The target, the bacterial glutathione import ATP-binding protein GsiA: MTSLLTIDDLVVEHRSPGRPVVRAVAGASLTVRPGEVVGLVGESGCGKSTLARAVCGLNPVTAGSIDFDGQPVTPLGLRRRKLTGIQMVFQDPYASLNPRRRVGDQIADGLRTARDTATSPADLLERVGLPREFAGRHPHEFSGGQRQRIAIARALAARPRLLIGDEPISALDASAQAQVARLMRDLAVESGAGLLFISHDLSVVRLIADRIAVMYLGKIVEVGDTAEVWANPRHPYTRALLAAIPQPDGLGVLPEELPGDVPDPASPPSGCRFNPRCPLVMDVCRDKEPDFGPVACWLHEPK

The starting minibinder, 76 residues long: MENRIPTDDEVFEFIVKSFEEISEEFGLATDDPEIRESRYAFELYELFKDAELENPDDDELPITFKDVEDYVAHVR

Folding the sequences together gives this model.
């Protein structure tokens, strides 16, 4: 019942001189509870990262609202927001760390933010499965998986109420992906933090998420318990995404993109945005956008 | 002026320029637009964090051009 993060009909538009306006997030609603792991999935360019950045105040919000821990999230350039309750783990491990600084010093910045004088950077390294003596090293001395563990340690040092992973495993070798995703879940759950895990890799999201939200062309088209969505995907897009996952070969292989091209986000289809690619398309799907949930599909219209 | 509010283009130009110099120095340069966007988002988030640490009790002040300059100087 009590949400930590509430996103309500969020709209985020990208405006560039001489180019059409792109509504990267086109009316998305989502909640995250304390201690809950929510996976946000969809094809590249569907608005997932834009939504994550808006939650952190890094993007202007065109319409709708974002509430975090009972407070509205204010975008960059209007107010400086205190972000100590929200921490991000970014896609590129080198981008998530400053290559000129020792990793222990970067973790220490998080501890200062939390005003924690009892925990050392070495303690945080140990929590992410790295030797304590690594605190004196620089990021280039580590593998991609190790760098991401260090970035997680830095994020958790600030003791966030909400952790956001914005494609945090997409740049990692297959062997590291499941390990890092599980690490993020375990550490967030242990601290009672919410985790919003953004990924195009549904196999990994299945491994760690309590609920899954499926995003298509700026809209969330299906939300539900991960096990239920996996066993009985209701939106035709969700079915197609799950059917495209390669069958077991150990750790997940990055799924192939669905057949057909993702439409231009600057000129989305009328009606249900998935209609040109939908095998179950009906006349109403071409004319009217389904503006309801938890499954935004005319086959599942609430009565 | 050091206390003025920067435009989005000024923030982007400063952060991208600094990030490109660091990327070249450490052999991290890439043409992948998703990776470049992620790097920009990381630097912007760190700018927020750096400004917050300098003024921990005042979360009403906007990011200023001086905050951007100080951040770029800090990470170099």
């Amino acid at each position: 019942m009590t949400s930590l993060l509430t996103i309500d009909d969020l709209v985020v538009e990208h405006r560039s001189p001489g180019r059409p306006v792109v509504r990267a997030v086109a009316g998305a609603s989502l909640t995250v509870r304390p201690g809950e792991v929510v996976g946000l999935v969809g094809e590249s360019g569907c608005g997932k990262s834009t939504l994550a950045r808006a939650v952190c105040g890094l993007n202007p919000v065109t319409a709708g609202s974002i509430d975090f821990d009972g407070q509205p999230v204010t975008p960059l350039g209007l107010r400086r927001r205190k972000l100590t309750g929200i921490q991000m783990v970014f896609q590129d491990p080198y981008a998530s760390l400053n290559p000129r600084r020792r990793v222990g010093d970067q973790i220490a910045d998080g501890l200062r933010t939390a005003r924690d004088t009892a925990t050392s950077p070495a303690d945080l390294l140990e929590r992410v499965g790295l030797p304590r003596e690594f605190a004196g090293r620089h990021p280039h001395e580590f593998s991609g998986g190790q760098r991401q563990r260090i970035a997680i340690a830095r994020a958790l040092a600030a003791r966030p109420r909400l952790l956001i992973g914005d494609e945090p495993i997409s740049a990692l070798d297959a062997s590291a992906q499941a390990q890092v995703a599980r690490l993020m879940r375990d550490l967030a759950v242990e601290s009672g933090a919410g985790l919003l895990f953004i990924s195009h890799d549904l196999s990994v999201v299945r491994l760690i998420a309590d609920r899954i939200a499926v995003m298509y062309l700026g809209k969330i088209v299906e939300v539900g318990d991960t096990a239920e969505v996996w066993a009985n995907p209701r939106h035709p897009y969700t079915r197609a995404l799950l059917a495209a996952i390669p069958q077991p070969d150990g750790l997940g292989v990055l799924p192939e993109e669905l057949p057909g091209d993702v439409p231009d986000p600057a000129s989305p289809p009328s009606g249900c945005r998935f209609n040109p690619r939908c095998p179950l398309v009906m006349d109403v799907c071409r004319d009217k956008e389904p503006d309801f949930g938890p499954v935004a599909c005319w086959l599942h219209e609430p009565k | 002026m050091e206390n003025r509010i920067p435009t989005d283009d000024e923030v982007f130009e400063f952060i991208v320029k600094s990030f490109e110099e660091i990327s070249e120095e450490f052999g991290l340069a890439t043409d992948d637009p998703e990776i470049r966007e992620s790097r920009y988002a990381f630097e912007l988030y760190e700018l927020f964090k750096d400004a917050e640490l300098e003024n921990p009790d005042d979360d009403e002040l906007p990011i200023t051009f001086k905050d951007v300059e100080d951040y770029v100087a800090h990470v170099r």

The site combined a hydrophobic patch around target L58 and F90 with arginine-rich surroundings. The binder's second helix lay across it, presenting F42, L44, Y45 and F48, while its first helix reached target P99 and R100. All structures and binding outcomes here were computed, and none came from an assay.

Trial 1 made the swap S38→M in the second helix, where serine had grazed target F90, Q91 and D92. The predicted binding call was a large loss. No reliable pose emerged, so crowding by the longer, nonpolar methionine was only a possible cause.

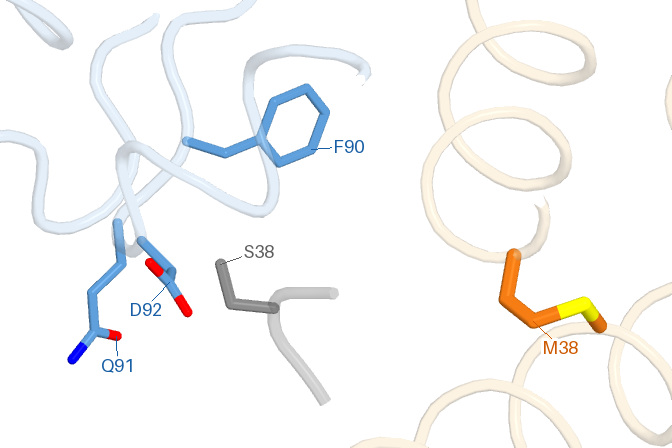
S38→M, overlaid on the parent's pose near target F90, Q91 and D92, with the old side chain gray, the new one orange and target residues blue. Dashes in these pictures mark polar contacts in a single prediction; some don't hold up in repeat predictions, and the text doesn't count them.

Trial 2 combined I5→T, L53→V and V75→A. Binder L53, on the second helix, had packed against target R112 and T113; V75, on the third, had brushed target N98 and R100; and loop residue I5 had no steady partner. With these swaps made, the parent sequence was predicted to be much the better binder. The variant could not be placed with confidence. Each swap removed hydrophobic bulk, but none could be blamed alone.

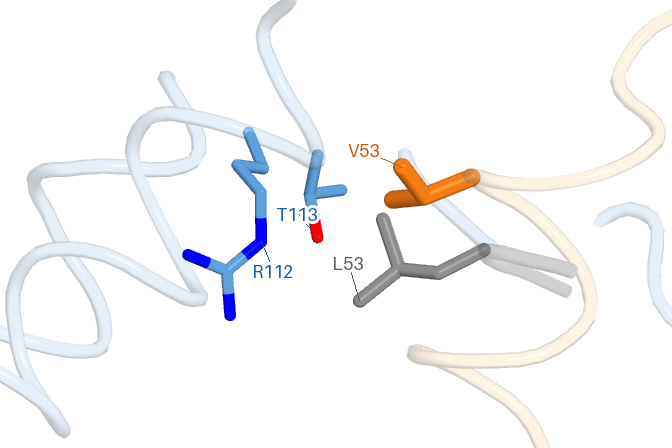
L53→V beside target R112 and T113.

Trial 3 tried E25→L, E34→I and D57→I. Binder E25, on the first helix, had formed a salt bridge with target R100, while E34 had skimmed target S44 and Q91, and D57 target R115. Modelled binding moved sharply downward, leaving no trustworthy pose. Replacing acids with greasy side chains plausibly suited this basic surface poorly.

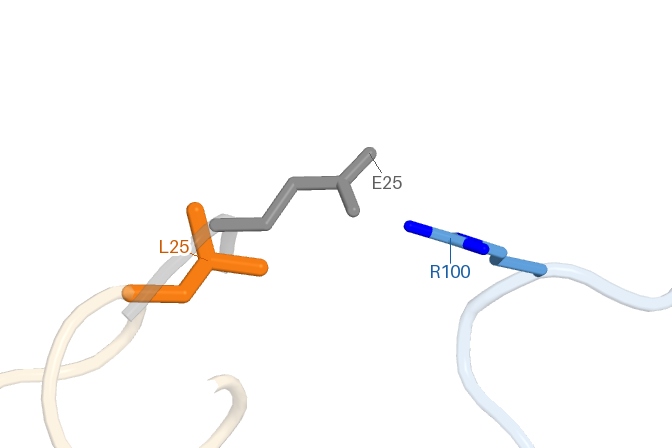
E25→L, overlaid on the parent's pose beside target R100.

Trial 4 made P62→V in the binder's strand, where proline had lightly touched target L78, R79 and R80. The swap improved predicted affinity and entered the parent sequence. Valine packed against target R79, and binder Y45 moved its hydrogen bond from the backbone of target I86 to that of M88. Valine favors an extended backbone, which may have helped the strand lie along the target.

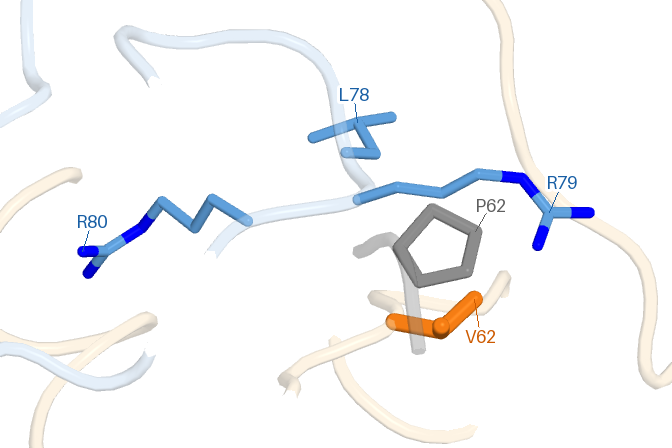
P62→V beside target L78, R79 and R80.

Trial 5 introduced I35→Y, F42→W, E54→Y and R76→Y. Binder F42 had nestled among target F90, A95, S96 and L97, and I35 had grazed target D92. The binder's terminal R76 had contacted target N98 and R100, while E54 had no regular contact. The computed call was a large loss, with no dependable pose. Tryptophan may have overfilled the space at position 42, though the other swaps could also have contributed.

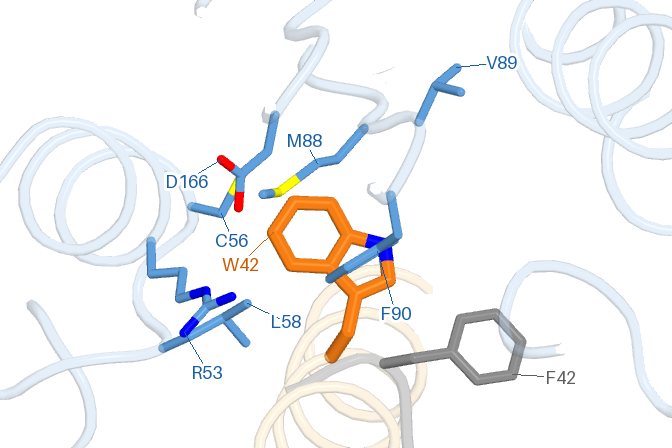
F42→W, overlaid on the parent's pose among target residues including L58, M88 and F90.

Trial 6 made I35→V, E46→V and L53→I along the second helix. Binder I35 had brushed target D92, E46 had paired with target R154, and L53 had rested on target D109, R112 and T113. The parent sequence was expected to remain the better binder. Neither valine held a contact, and isoleucine lost target T113, so the missing salt bridge and thinner packing were both plausible causes.

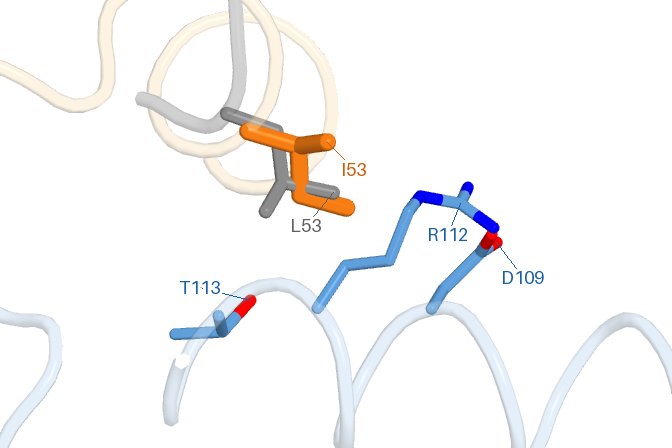
L53→I beside target D109, R112 and T113.

Trial 7 tested L53→Y alone, replacing the same leucine against target D109, R112 and T113. Per the model, binding moved downward. Tyrosine kept target R112 and reached R115 but left D109 and T113, and binder Y45 lost its hydrogen bonds to target Q87 and M88. Together with the valine and isoleucine variants, this suggested that leucine's particular shape fitted here.

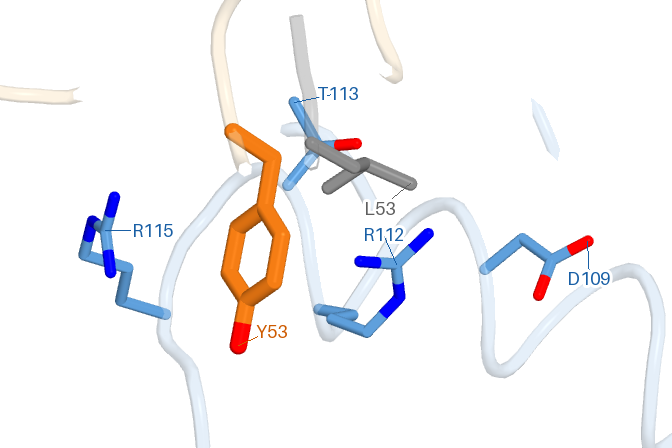
L53→Y beside target D109, R112, T113 and R115.

Trial 8 combined S38→E, E46→D, F48→I and K49→R, all on the second helix. Binder S38 had skimmed target R53 and F90 to D92, and E46 had paired with target R154. F48 had lain against target L58, L76, L78 and R80, and K49 had hydrogen-bonded to the backbone of target L83 and I86. Together the swaps improved predicted affinity, and all were carried forward.

In a shifted pose, binder E38 formed a salt bridge with target R53 and packed on F90, despite sitting near the target's acidic D166. D46 kept the bridge to target R154, I48 met target R81, and R49 bonded to the backbone of target T113. Charge pairing might explain why position 38 accepted glutamate but not methionine, although no swap was isolated here.

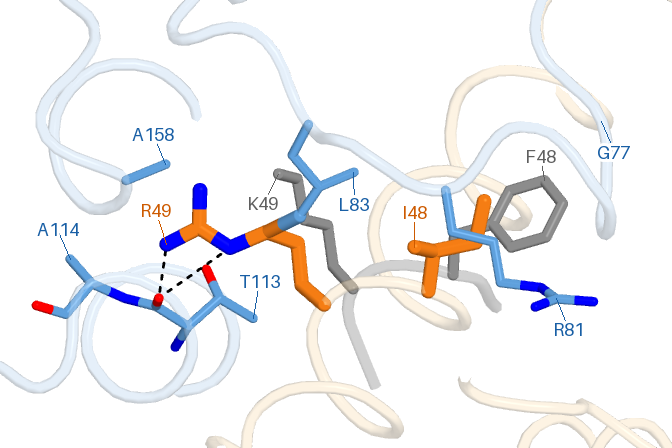
K49→R and F48→I, with the old binder overlaid on the new pose, near target residues including R81, L83 and T113.

Trial 9 tried F19→L, I35→L, E37→G and L61→M. Binder F19 had packed on target N98, I35 had rested on target D92, E37 had paired with target R53, and strand residue L61 had grazed target R81. The predicted call was a heavy loss, and no pose was convincing. Glycine removed a charge partner and may also have loosened the second helix, though its share of the loss was unknown.

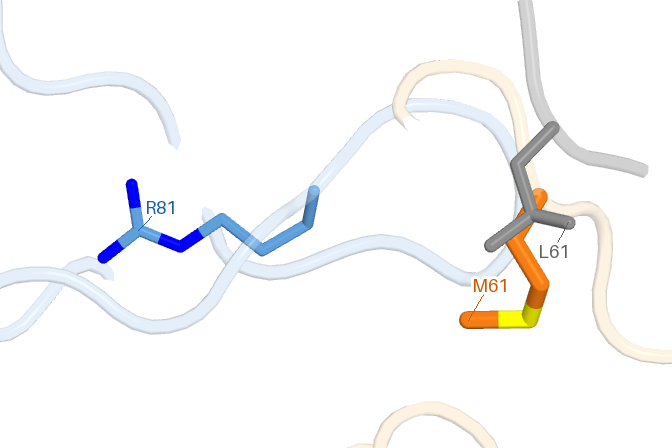
L61→M beside target R81.

Trial 10 made N3→D, E43→F and P56→E. Binder N3, in a loop, and E43, on the second helix, had no lasting contacts, while loop residue P56 had just reached target R115. With these swaps in place, the parent sequence was predicted to be outperformed, and the variant replaced it. The backbone of E56 hydrogen-bonded to target R115, and the pose shifted, bringing binder D8 onto target L78 and F12 onto target L76 and G77. D3 and F43 still had no steady partners. Removing proline may have freed the loop, but the contacts did not settle which swap mattered.

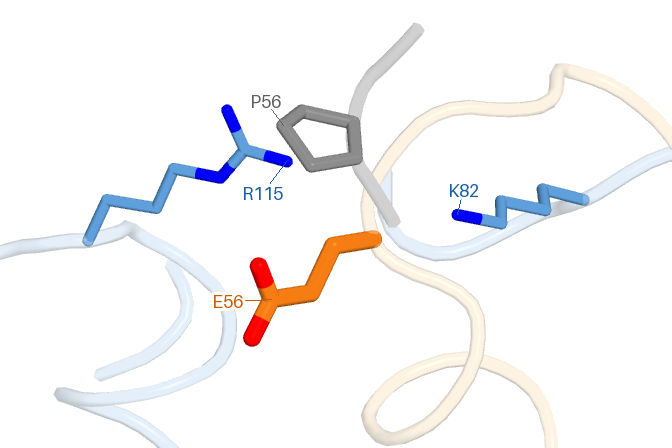
P56→E beside target K82 and R115.

Trial 11 introduced D8→W, E52→D and H74→F, one in each helix. Binder D8 had leaned on target L78, and H74 had brushed target R101 and D109. E52 had packed on target K82 and T84 and bonded to the backbone of L83. Computed binding moved downward. W8 spread over target L76 to L78 while binder F12 lost that patch, and F74 met target R101. D52 gained a salt bridge with target R80 but lost its hydrogen bonds to K82 and L83. The new contacts apparently did not repay those lost.

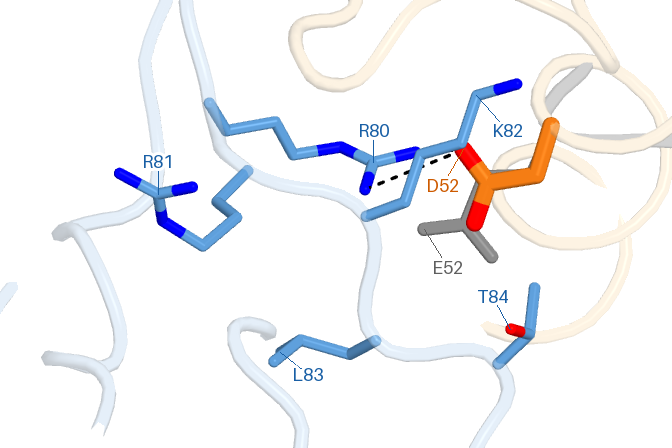
E52→D beside target R80 through T84.

Trial 12 made F26→K on the first helix, where the ring had covered target N98, P99 and R100. Predicted affinity was roughly conserved, and the parent sequence was kept. Lysine only grazed target P99, suggesting that aromatic packing at this spot contributed little.

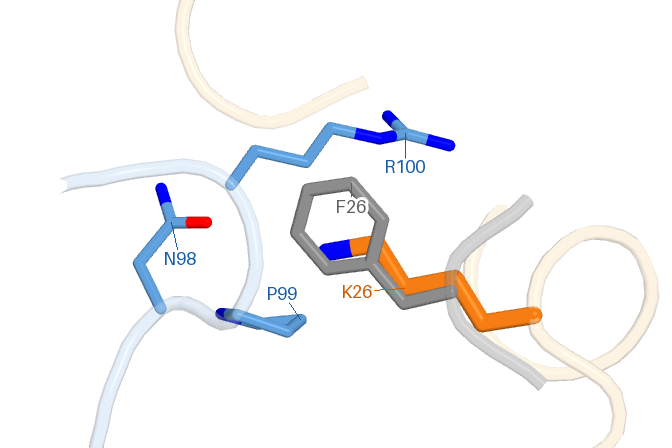
F26→K beside target N98, P99 and R100.

Trial 13 made L44→Y on the second helix, where leucine had packed against target L58 and L76. The modelled binding call was a loss. Tyrosine kept both contacts and added hydrogen bonds to target R80 and the backbone of G77, so its own contacts did not explain the result. The cost may have fallen elsewhere, as binder E60 lost its salt bridge with target R81 and R49 its packing on target L83.

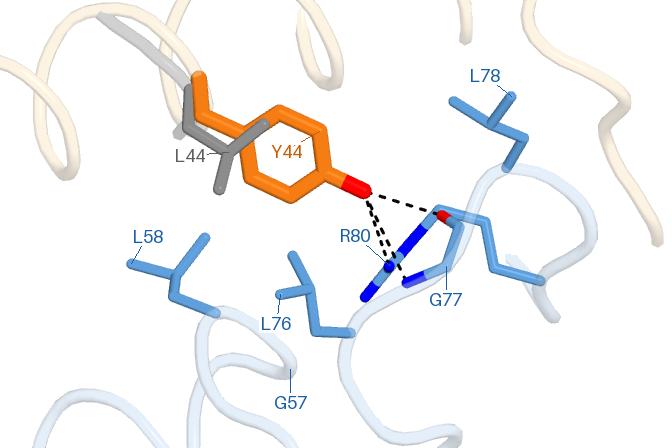
L44→Y among target residues including L58, L76, G77 and R80.

Trial 14 combined E25→Y, E52→D and E60→S. The backbone of binder E25 had bonded to target R100, E52 had held target K82 to T84, and strand residue E60 had paired with target R81. The parent sequence was predicted to be by far the better binder. Y25 packed on target R100, D52 retained only packing on target K82, and S60 skimmed target R79 and R80. Binder R49 also lost its bonds to the backbone of target L83 and I86. A weakened polar network along this stretch was a likely cause.

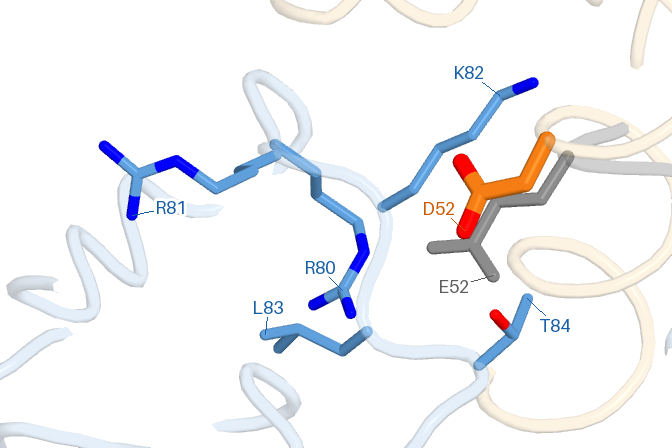
E52→D near target R80, R81, K82, L83 and T84.

Trial 15 tried F12→H, E25→L and R76→F. Binder F12, on the first helix, had covered target L76, G77 and L78; the backbone of E25 had bonded to target R100, which binder R76 had only brushed. Per the model, binding moved downward. H12 kept only target L78 and L25 had no steady contact, although F76 packed on and bonded to target R100. The smaller, more polar histidine may have covered the leucine patch less well.

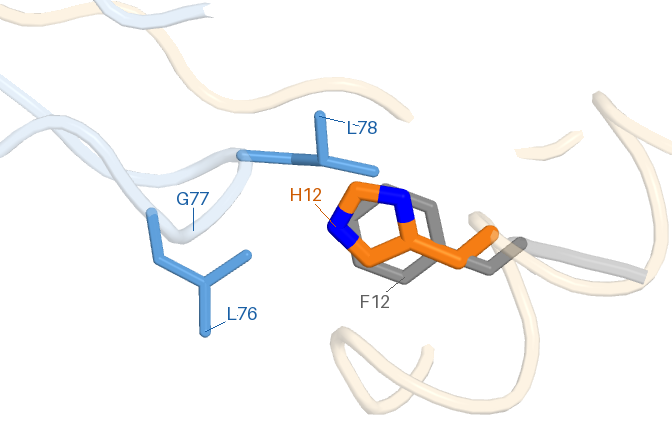
F12→H beside target L76, G77 and L78.

The best design was therefore the one from trial 10, carrying N3→D, S38→E, E43→F, E46→D, F48→I, K49→R, P56→E and P62→V. It was predicted to bind far better than the start, with a confidently modelled interface.

Its sequence: MEDRIPTDDEVFEFIVKSFEEISEEFGLATDDPEIREERYAFFLYDLIRDAELENEDDDELVITFKDVEDYVAHVR

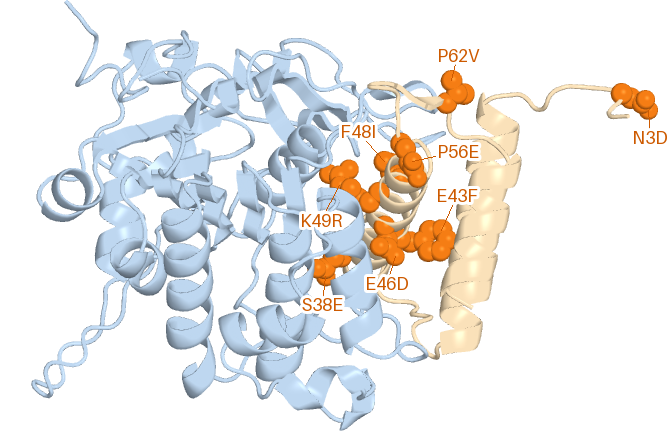
The final complex, with the target pale blue, the binder pale orange and side chains that differ from the start as orange spheres.

The predictions favored a binder whose second helix laid F42, L44 and Y45 over target L58, L76, M88 and F90, with a leucine at 53 against target R112 and T113. Around that core they favored acids facing arginines: binder E37 at target R53, E54 at target R112 and E60 at target R81. Long polar side chains at binder 49 and 52 reached the target's backbone around L83. Valine at 62, the only gain traced to a single swap, sat in a stretch that bonded backbone to backbone with target L78 to K82, while binder F12 covered target L76 to L78. Binder position 26 tolerated losing its ring.

The predictions disfavored methionine at binder position 38 and tyrosine at 44 or 53. Less certainly, because these swaps came in groups, they also disfavored enlarging F42, shortening E52, putting glycine in the second helix, and removing acids that faced the target's arginines.